# Substitutions in a minibinder against the Jumonji ARID domain

The starting design was a 75-residue minibinder that laid two helices against the ARID domain of mouse Protein Jumonji. Nothing here was measured: both the structures and the effects on binding were computed.

Target sequence: WGPNVQRLACIKKHLRSQGITMDELPLIGGCELDLACFFRLINEMGGMQQVTDLKKWNKLADMLRIPKTAQDRLAKLQEAYCQYLLSYDSLSP

Starting design: SMKKLAKILFKKIESWVEGSKTKEAAMDIYRIFGETLAKVMRKRSGGKDKKLDKLIDKLLKRLLRRIRKKFKNNN

Predicted structure:
Amino acid sequence: WGPNVQRLACIKKHLRSQGITMDELPLIGGCELDLACFFRLINEMGGMQQVTDLKKWNKLADMLRIPKTAQDRLAKLQEAYCQYLLSYDSLSP
Amino acid sequence: SMKKLAKILFKKIESWVEGSKTKEAAMDIYRIFGETLAKVMRKRSGGKDKKLDKLIDKLLKRLLRRIRKKFKNNN
């Protein structure tokens, strides 16, 4: 079955509790950002601190299949984390 | 409230700064997450909440002060 489907549902539920309705996934470079996969990959890389400390943002963007030609893809990915995942990561048990 | 949320989220970023091994890594966290979160929260409030803006500026200054205190070499 789909642990990514369950994770996305948890993220959406948390965002609704914060007054944020996410009817569709955000787009980067015209491609939907898979928030569940994004969260999972961050954790597999040792957390957001490690992704930043070890300069793995380009690798993370590649693993999320964001086109290298997407304008400002790292900044947009980092903004999406702050918009959609940071509170989930901070407030979720 | 947006101000309560800002305090919670900036406290998380401070914990990442506290776990950073170098000043350069901590400054990356400040630039990538401190400044980005500030932008996101101001945009979410519609850009017209001056009390929130002042709180965000205070939290950013506190984060920077924490980095400088952690990595000072005057001893």

On binder helix 1, I8, L9 and K12 met the target helix running from L86 to L91, and W16 sat against target M48, Q49, Y81 and L86. On helix 2, F33 reached a hydrophobic cluster of target M48, W57 and Y81, while I32, T36, L37 and V40 followed the target from Q78 to L86. Each step was made on, and compared with, the best design so far, called the working design.

Step 1. Incorporating K39R was predicted not to alter affinity. The helix 2 lysine only grazed target E79, and arginine found no steady partner, so there was apparently little to lose. The substitution was not kept.

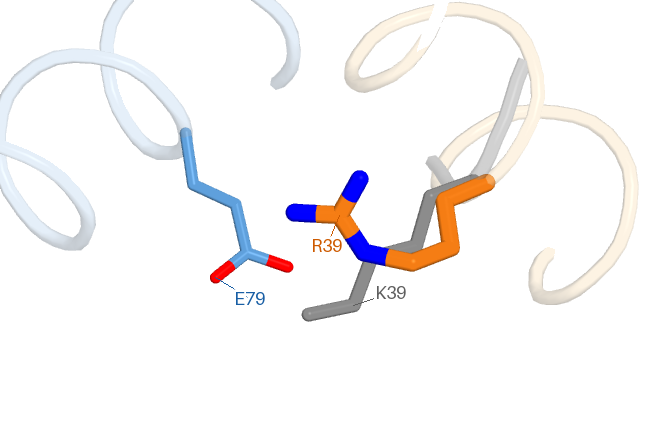
K39R beside target E79, with the old side chain gray, the new one orange and target residues blue. Each close-up shows one of several predicted models, with close polar atoms joined by dashes; the text follows the consensus of the predictions, so the two can differ.

Step 2. With W16H and F33Y, predicted affinity stayed near that of the working design. Histidine kept target M48 and Q49 and added a hydrogen bond to Q49, but no longer reached Y81 or L86. Tyrosine stayed in the cluster and hydrogen-bonded to target T52 and the M48 backbone. New polar bonds may have offset lost packing; neither substitution was kept.

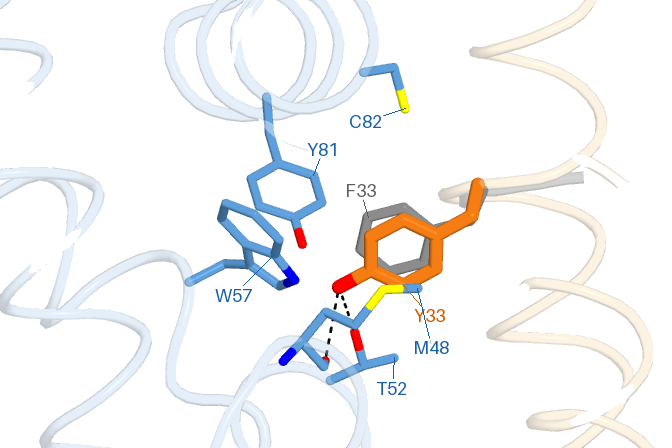
F33Y among target M48, T52, W57, Y81 and C82.

Step 3. Should the binder carry T36F and V40S, the prediction was that affinity would fall. Phenylalanine met target E79 and C82 just as threonine had, whereas serine gave up the valine's contact with target Q83. That loss is a plausible cause, though the pair was not separated. Both were dropped.

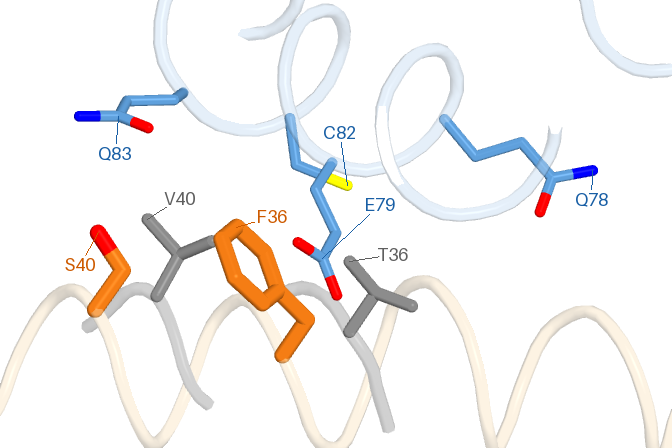
T36F and V40S facing target Q78, E79, C82 and Q83.

Step 4. Incorporating I8N and K39H left computed affinity about the same. Asparagine lost the isoleucine's packing against target L91, and histidine, like lysine, only brushed target E79. The hydrophobic contact early in helix 1 thus seemed dispensable. The working design stood.

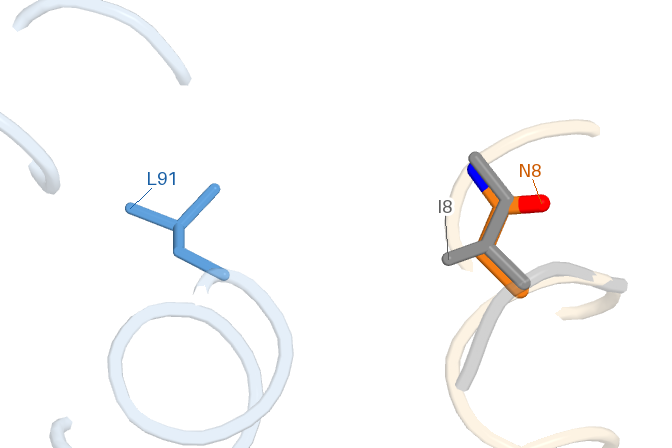
I8N beside target L91.

Step 5. For R44Q, modelled affinity was retained. The arginine, further along helix 2, had rested on target loop residue I20; the shorter glutamine scarcely reached it or target Q83. This contact too appeared to matter little, and the substitution was not adopted.

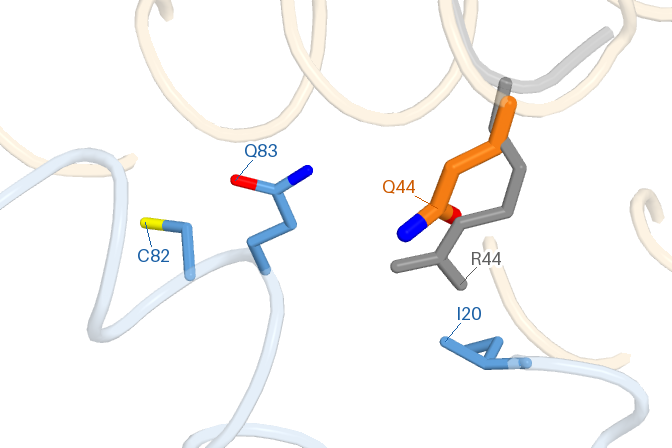
R44Q with target I20, C82 and Q83.

Step 6. A binder carrying L5D and G19K was expected to hold its affinity steady. On helix 1, aspartate settled against target L91, which leucine had only skimmed. Lysine preserved the glycine's backbone hydrogen bond to target Q49 and added packing there. Binder W16 lost target Y81, perhaps cancelling any gain, and neither substitution went forward.

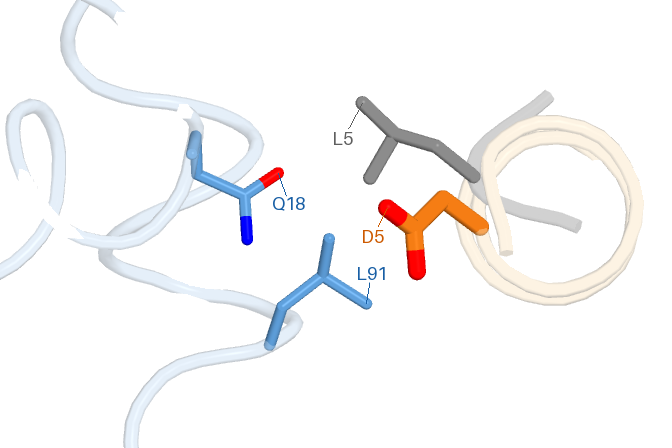
L5D near target Q18 and L91.

Step 7. Incorporating I29Y and L37W made no clear difference to predicted affinity. Where isoleucine had hardly touched, tyrosine lay against target Q49, T52 and D53, hydrogen-bonding to D53 and the Q49 backbone. Tryptophan, however, lost the leucine's contact with target L86, and helix 1 lost its backbone bonds to target Q49. This apparent trade was not kept.

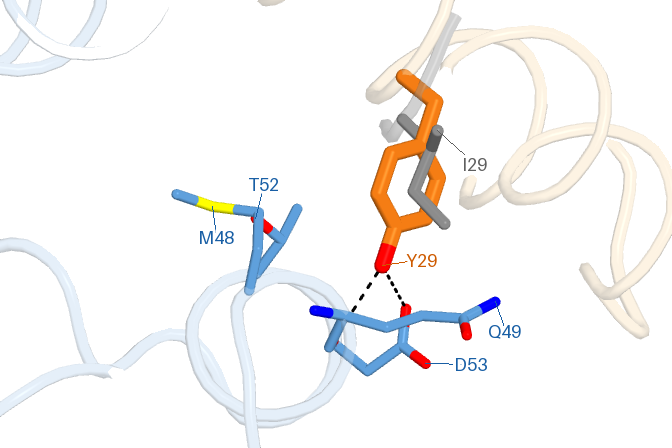
I29Y with target M48, Q49, T52 and D53.

Step 8. With I32L, computed affinity remained level with the working design. Leucine leaned on target Q78 as isoleucine had, unsurprising for side chains so alike in size and hydrophobicity. The starting sequence remained the working design.

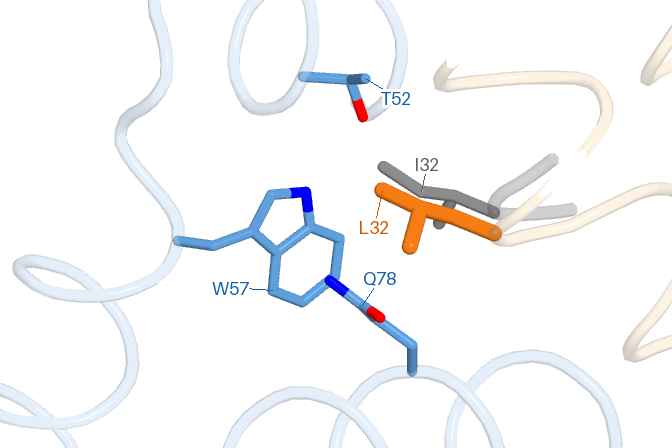
I32L near target T52, W57 and Q78.

Step 9. Should the binder carry I32N, its affinity was predicted to rise. Asparagine also lay against target Q78, but its neighbours gained: binder I29 met target T52, binder F33 reached target Q78, and binder K39 formed a salt bridge with target E79. Leucine had brought the same new packing at 29 and 33 without benefit, so the salt bridge, or a polar amide better suited to these partly polar surroundings, is the likelier explanation. I32N was carried forward.

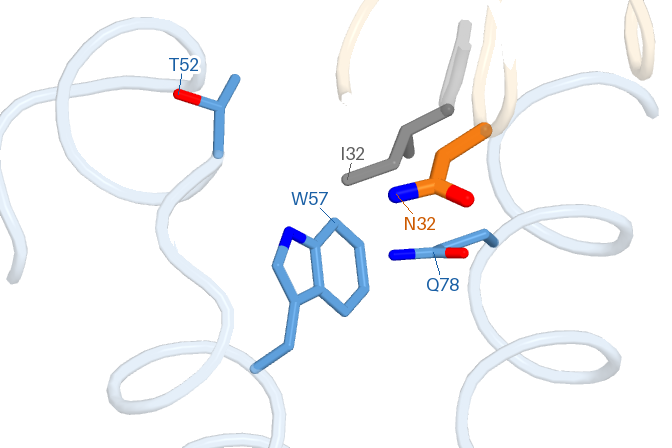
I32N near target T52, W57 and Q78.

Step 10. Incorporating G19K and F33T reduced predicted affinity sharply. Threonine touched only target M48, abandoning W57, Q78 and Y81, and lysine lacked the glycine's backbone bond to target Q49. The new salt bridge also disappeared. Since G19K had been tolerated in step 6, suspicion falls mainly on the small, polar threonine facing aromatic rings. Both were discarded.

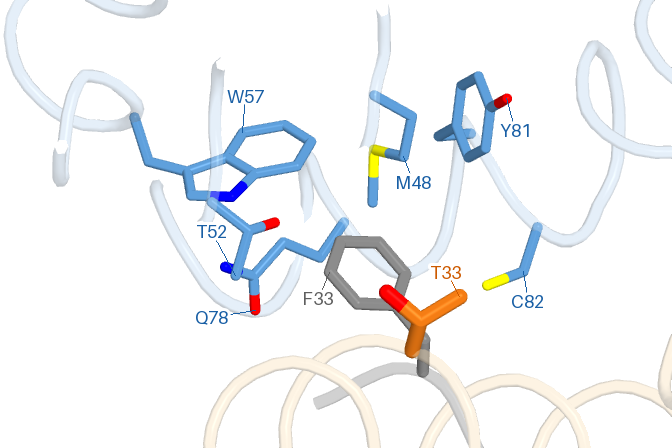
F33T among target M48, T52, W57, Q78, Y81 and C82.

Step 11. With F33L and T36P, modelled affinity improved over the working design. Leucine still spanned target M48, W57 and Y81, while proline met target Q78 and E79 in place of E79 and C82. Binder I13 gained target L86, and binder L37 gained target C82. Proline often bends a helix and may have reseated this one, but the credit cannot be divided. Both were kept.

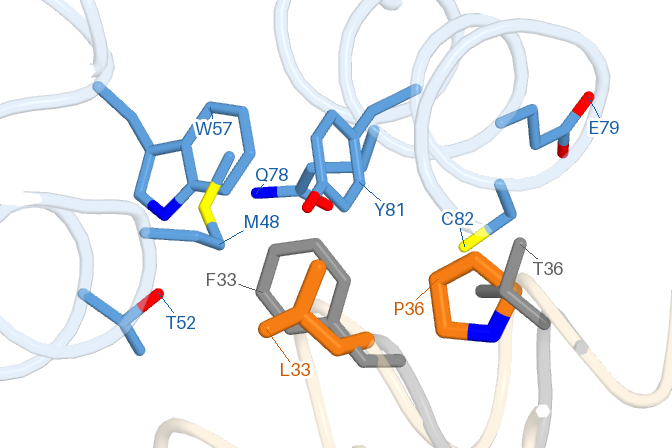
F33L and T36P with target M48, W57, Q78, E79, Y81 and C82.

Step 12. A binder carrying A25M and N74Q was predicted to gain affinity. Alanine on helix 2 had just grazed target D53, methionine made no steady contact, and loop position 74 made none before or after. Binder D28 left its salt bridge with target K55 to lie against target T52 and the like-charged D53. These contacts do not explain the gain. Both substitutions joined the working design.

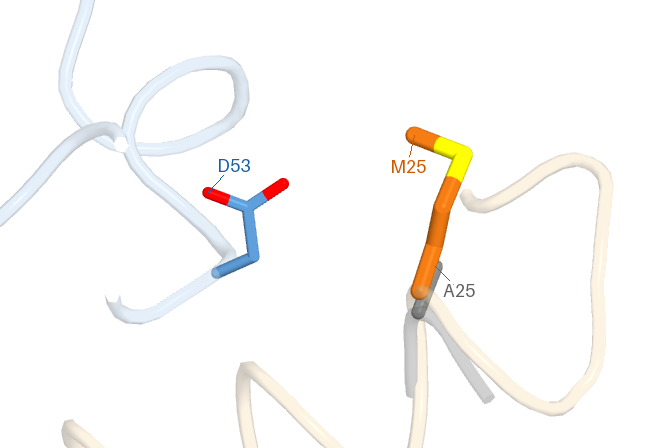
A25M near target D53.

Step 13. Incorporating L33V and L37M lowered computed affinity. Methionine preserved the leucine's contacts with target C82 and L86, but valine kept only target M48, losing W57 and Y81. As with threonine, a short, beta-branched side chain at 33 probably could not reach the rings. Neither was retained.

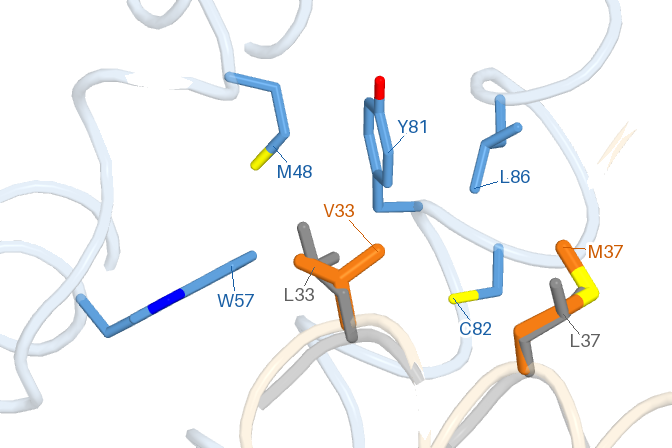
L33V and L37M with target M48, W57, Y81, C82 and L86.

Step 14. For D28M, predicted affinity was slightly diminished. Methionine kept the contacts with target T52 and D53 and removed the like-charge pairing, which might have been expected to help. But binder I29 came away from target T52, and binder N32 lost a hydrogen bond it had by then formed to that residue's backbone, perhaps outweighing the relief. The aspartate stayed.

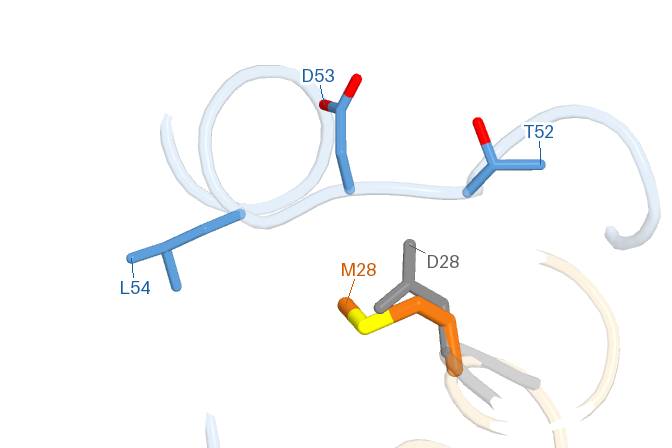
D28M beside target T52, D53 and L54.

Step 15. Should the binder carry K12R and L33W, its affinity was expected to fall steeply. Arginine exchanged the lysine's contact with target S90 for a salt bridge to D89. Tryptophan kept the leucine's partners, added target Q78 and C82, and hydrogen-bonded to T52, while binder W16 lost target Y81. The large indole may have crowded the site despite its extra contacts, though the arginine cannot be excluded. Both were dropped.

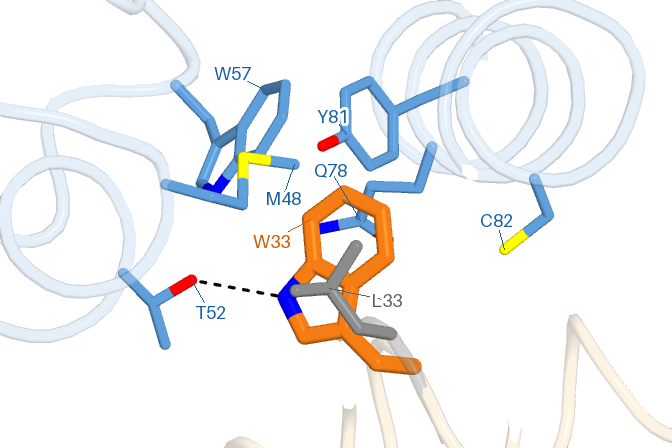
L33W among target M48, T52, W57, Q78, Y81 and C82.

Step 16. Incorporating L9T and N32W reduced modelled affinity. Threonine still met target L86 and S87, though with less hydrophobic surface to offer. Tryptophan kept target W57 and Q78 and added L54, but forfeited the asparagine's hydrogen bond to the target T52 backbone. Either change could have been responsible, and neither was kept.

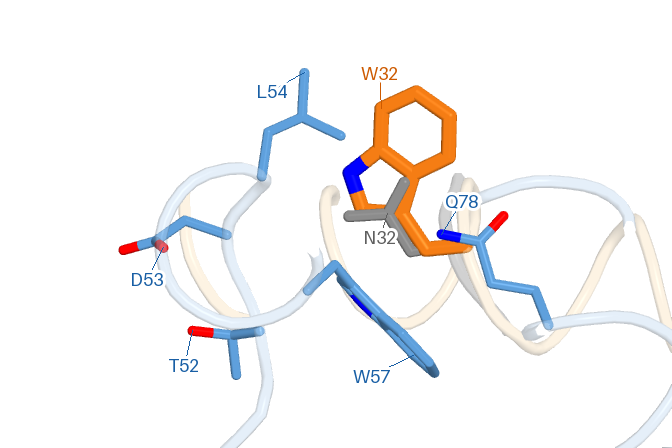
N32W with target T52, D53, L54, W57 and Q78.

Step 17. With V40N, predicted affinity fell below that of the working design. Valine had lain against target E79 and Q83; asparagine met C82 and Q83 and hydrogen-bonded to the latter. Binder K39 lost its salt bridge to target E79 and binder L33 lost target W57, suggesting that the polar group unsettled helix 2. The valine stayed.

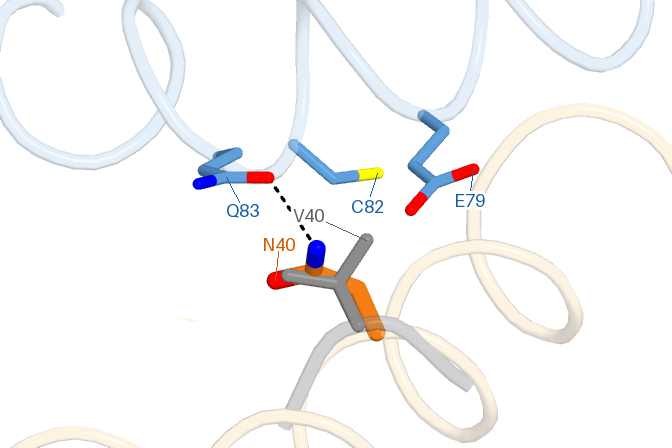
V40N facing target E79, C82 and Q83.

The best design was the one reached in step 12, carrying A25M, I32N, F33L, T36P and N74Q. Its predicted binding was far better than that of the start, and its interface was modelled with confidence.

Final design: SMKKLAKILFKKIESWVEGSKTKEMAMDIYRNLGEPLAKVMRKRSGGKDKKLDKLIDKLLKRLLRRIRKKFKNQN

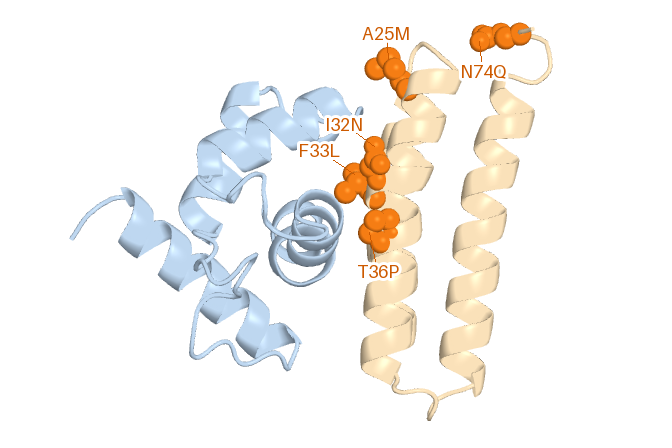
The final complex, with the target pale blue, the binder pale orange and the substituted side chains as orange spheres.

The predictions favored a hydrophobic centre, with binder positions 16 and 33 covering target M48, W57 and Y81, and binder L9, I13 and L37 gathered around target L86. Position 33 seemed to need enough reach without excess bulk: leucine, phenylalanine and tyrosine were accommodated, whereas designs with threonine, valine or tryptophan lost predicted affinity, always alongside a second substitution. At 32, asparagine was preferred to isoleucine, the only gain traced to a single substitution, and proline at 36 was favored in company with leucine at 33.

At binder position 40, the predictions favored keeping valine against target E79 and Q83, beside the salt bridge made by binder K39, and avoiding small polar side chains. Binder positions 5, 8 and 44 appeared forgiving. Extra bulk or hydrogen bonds brought no predicted benefit when they came at the cost of existing contacts around target T52, W57 and Y81.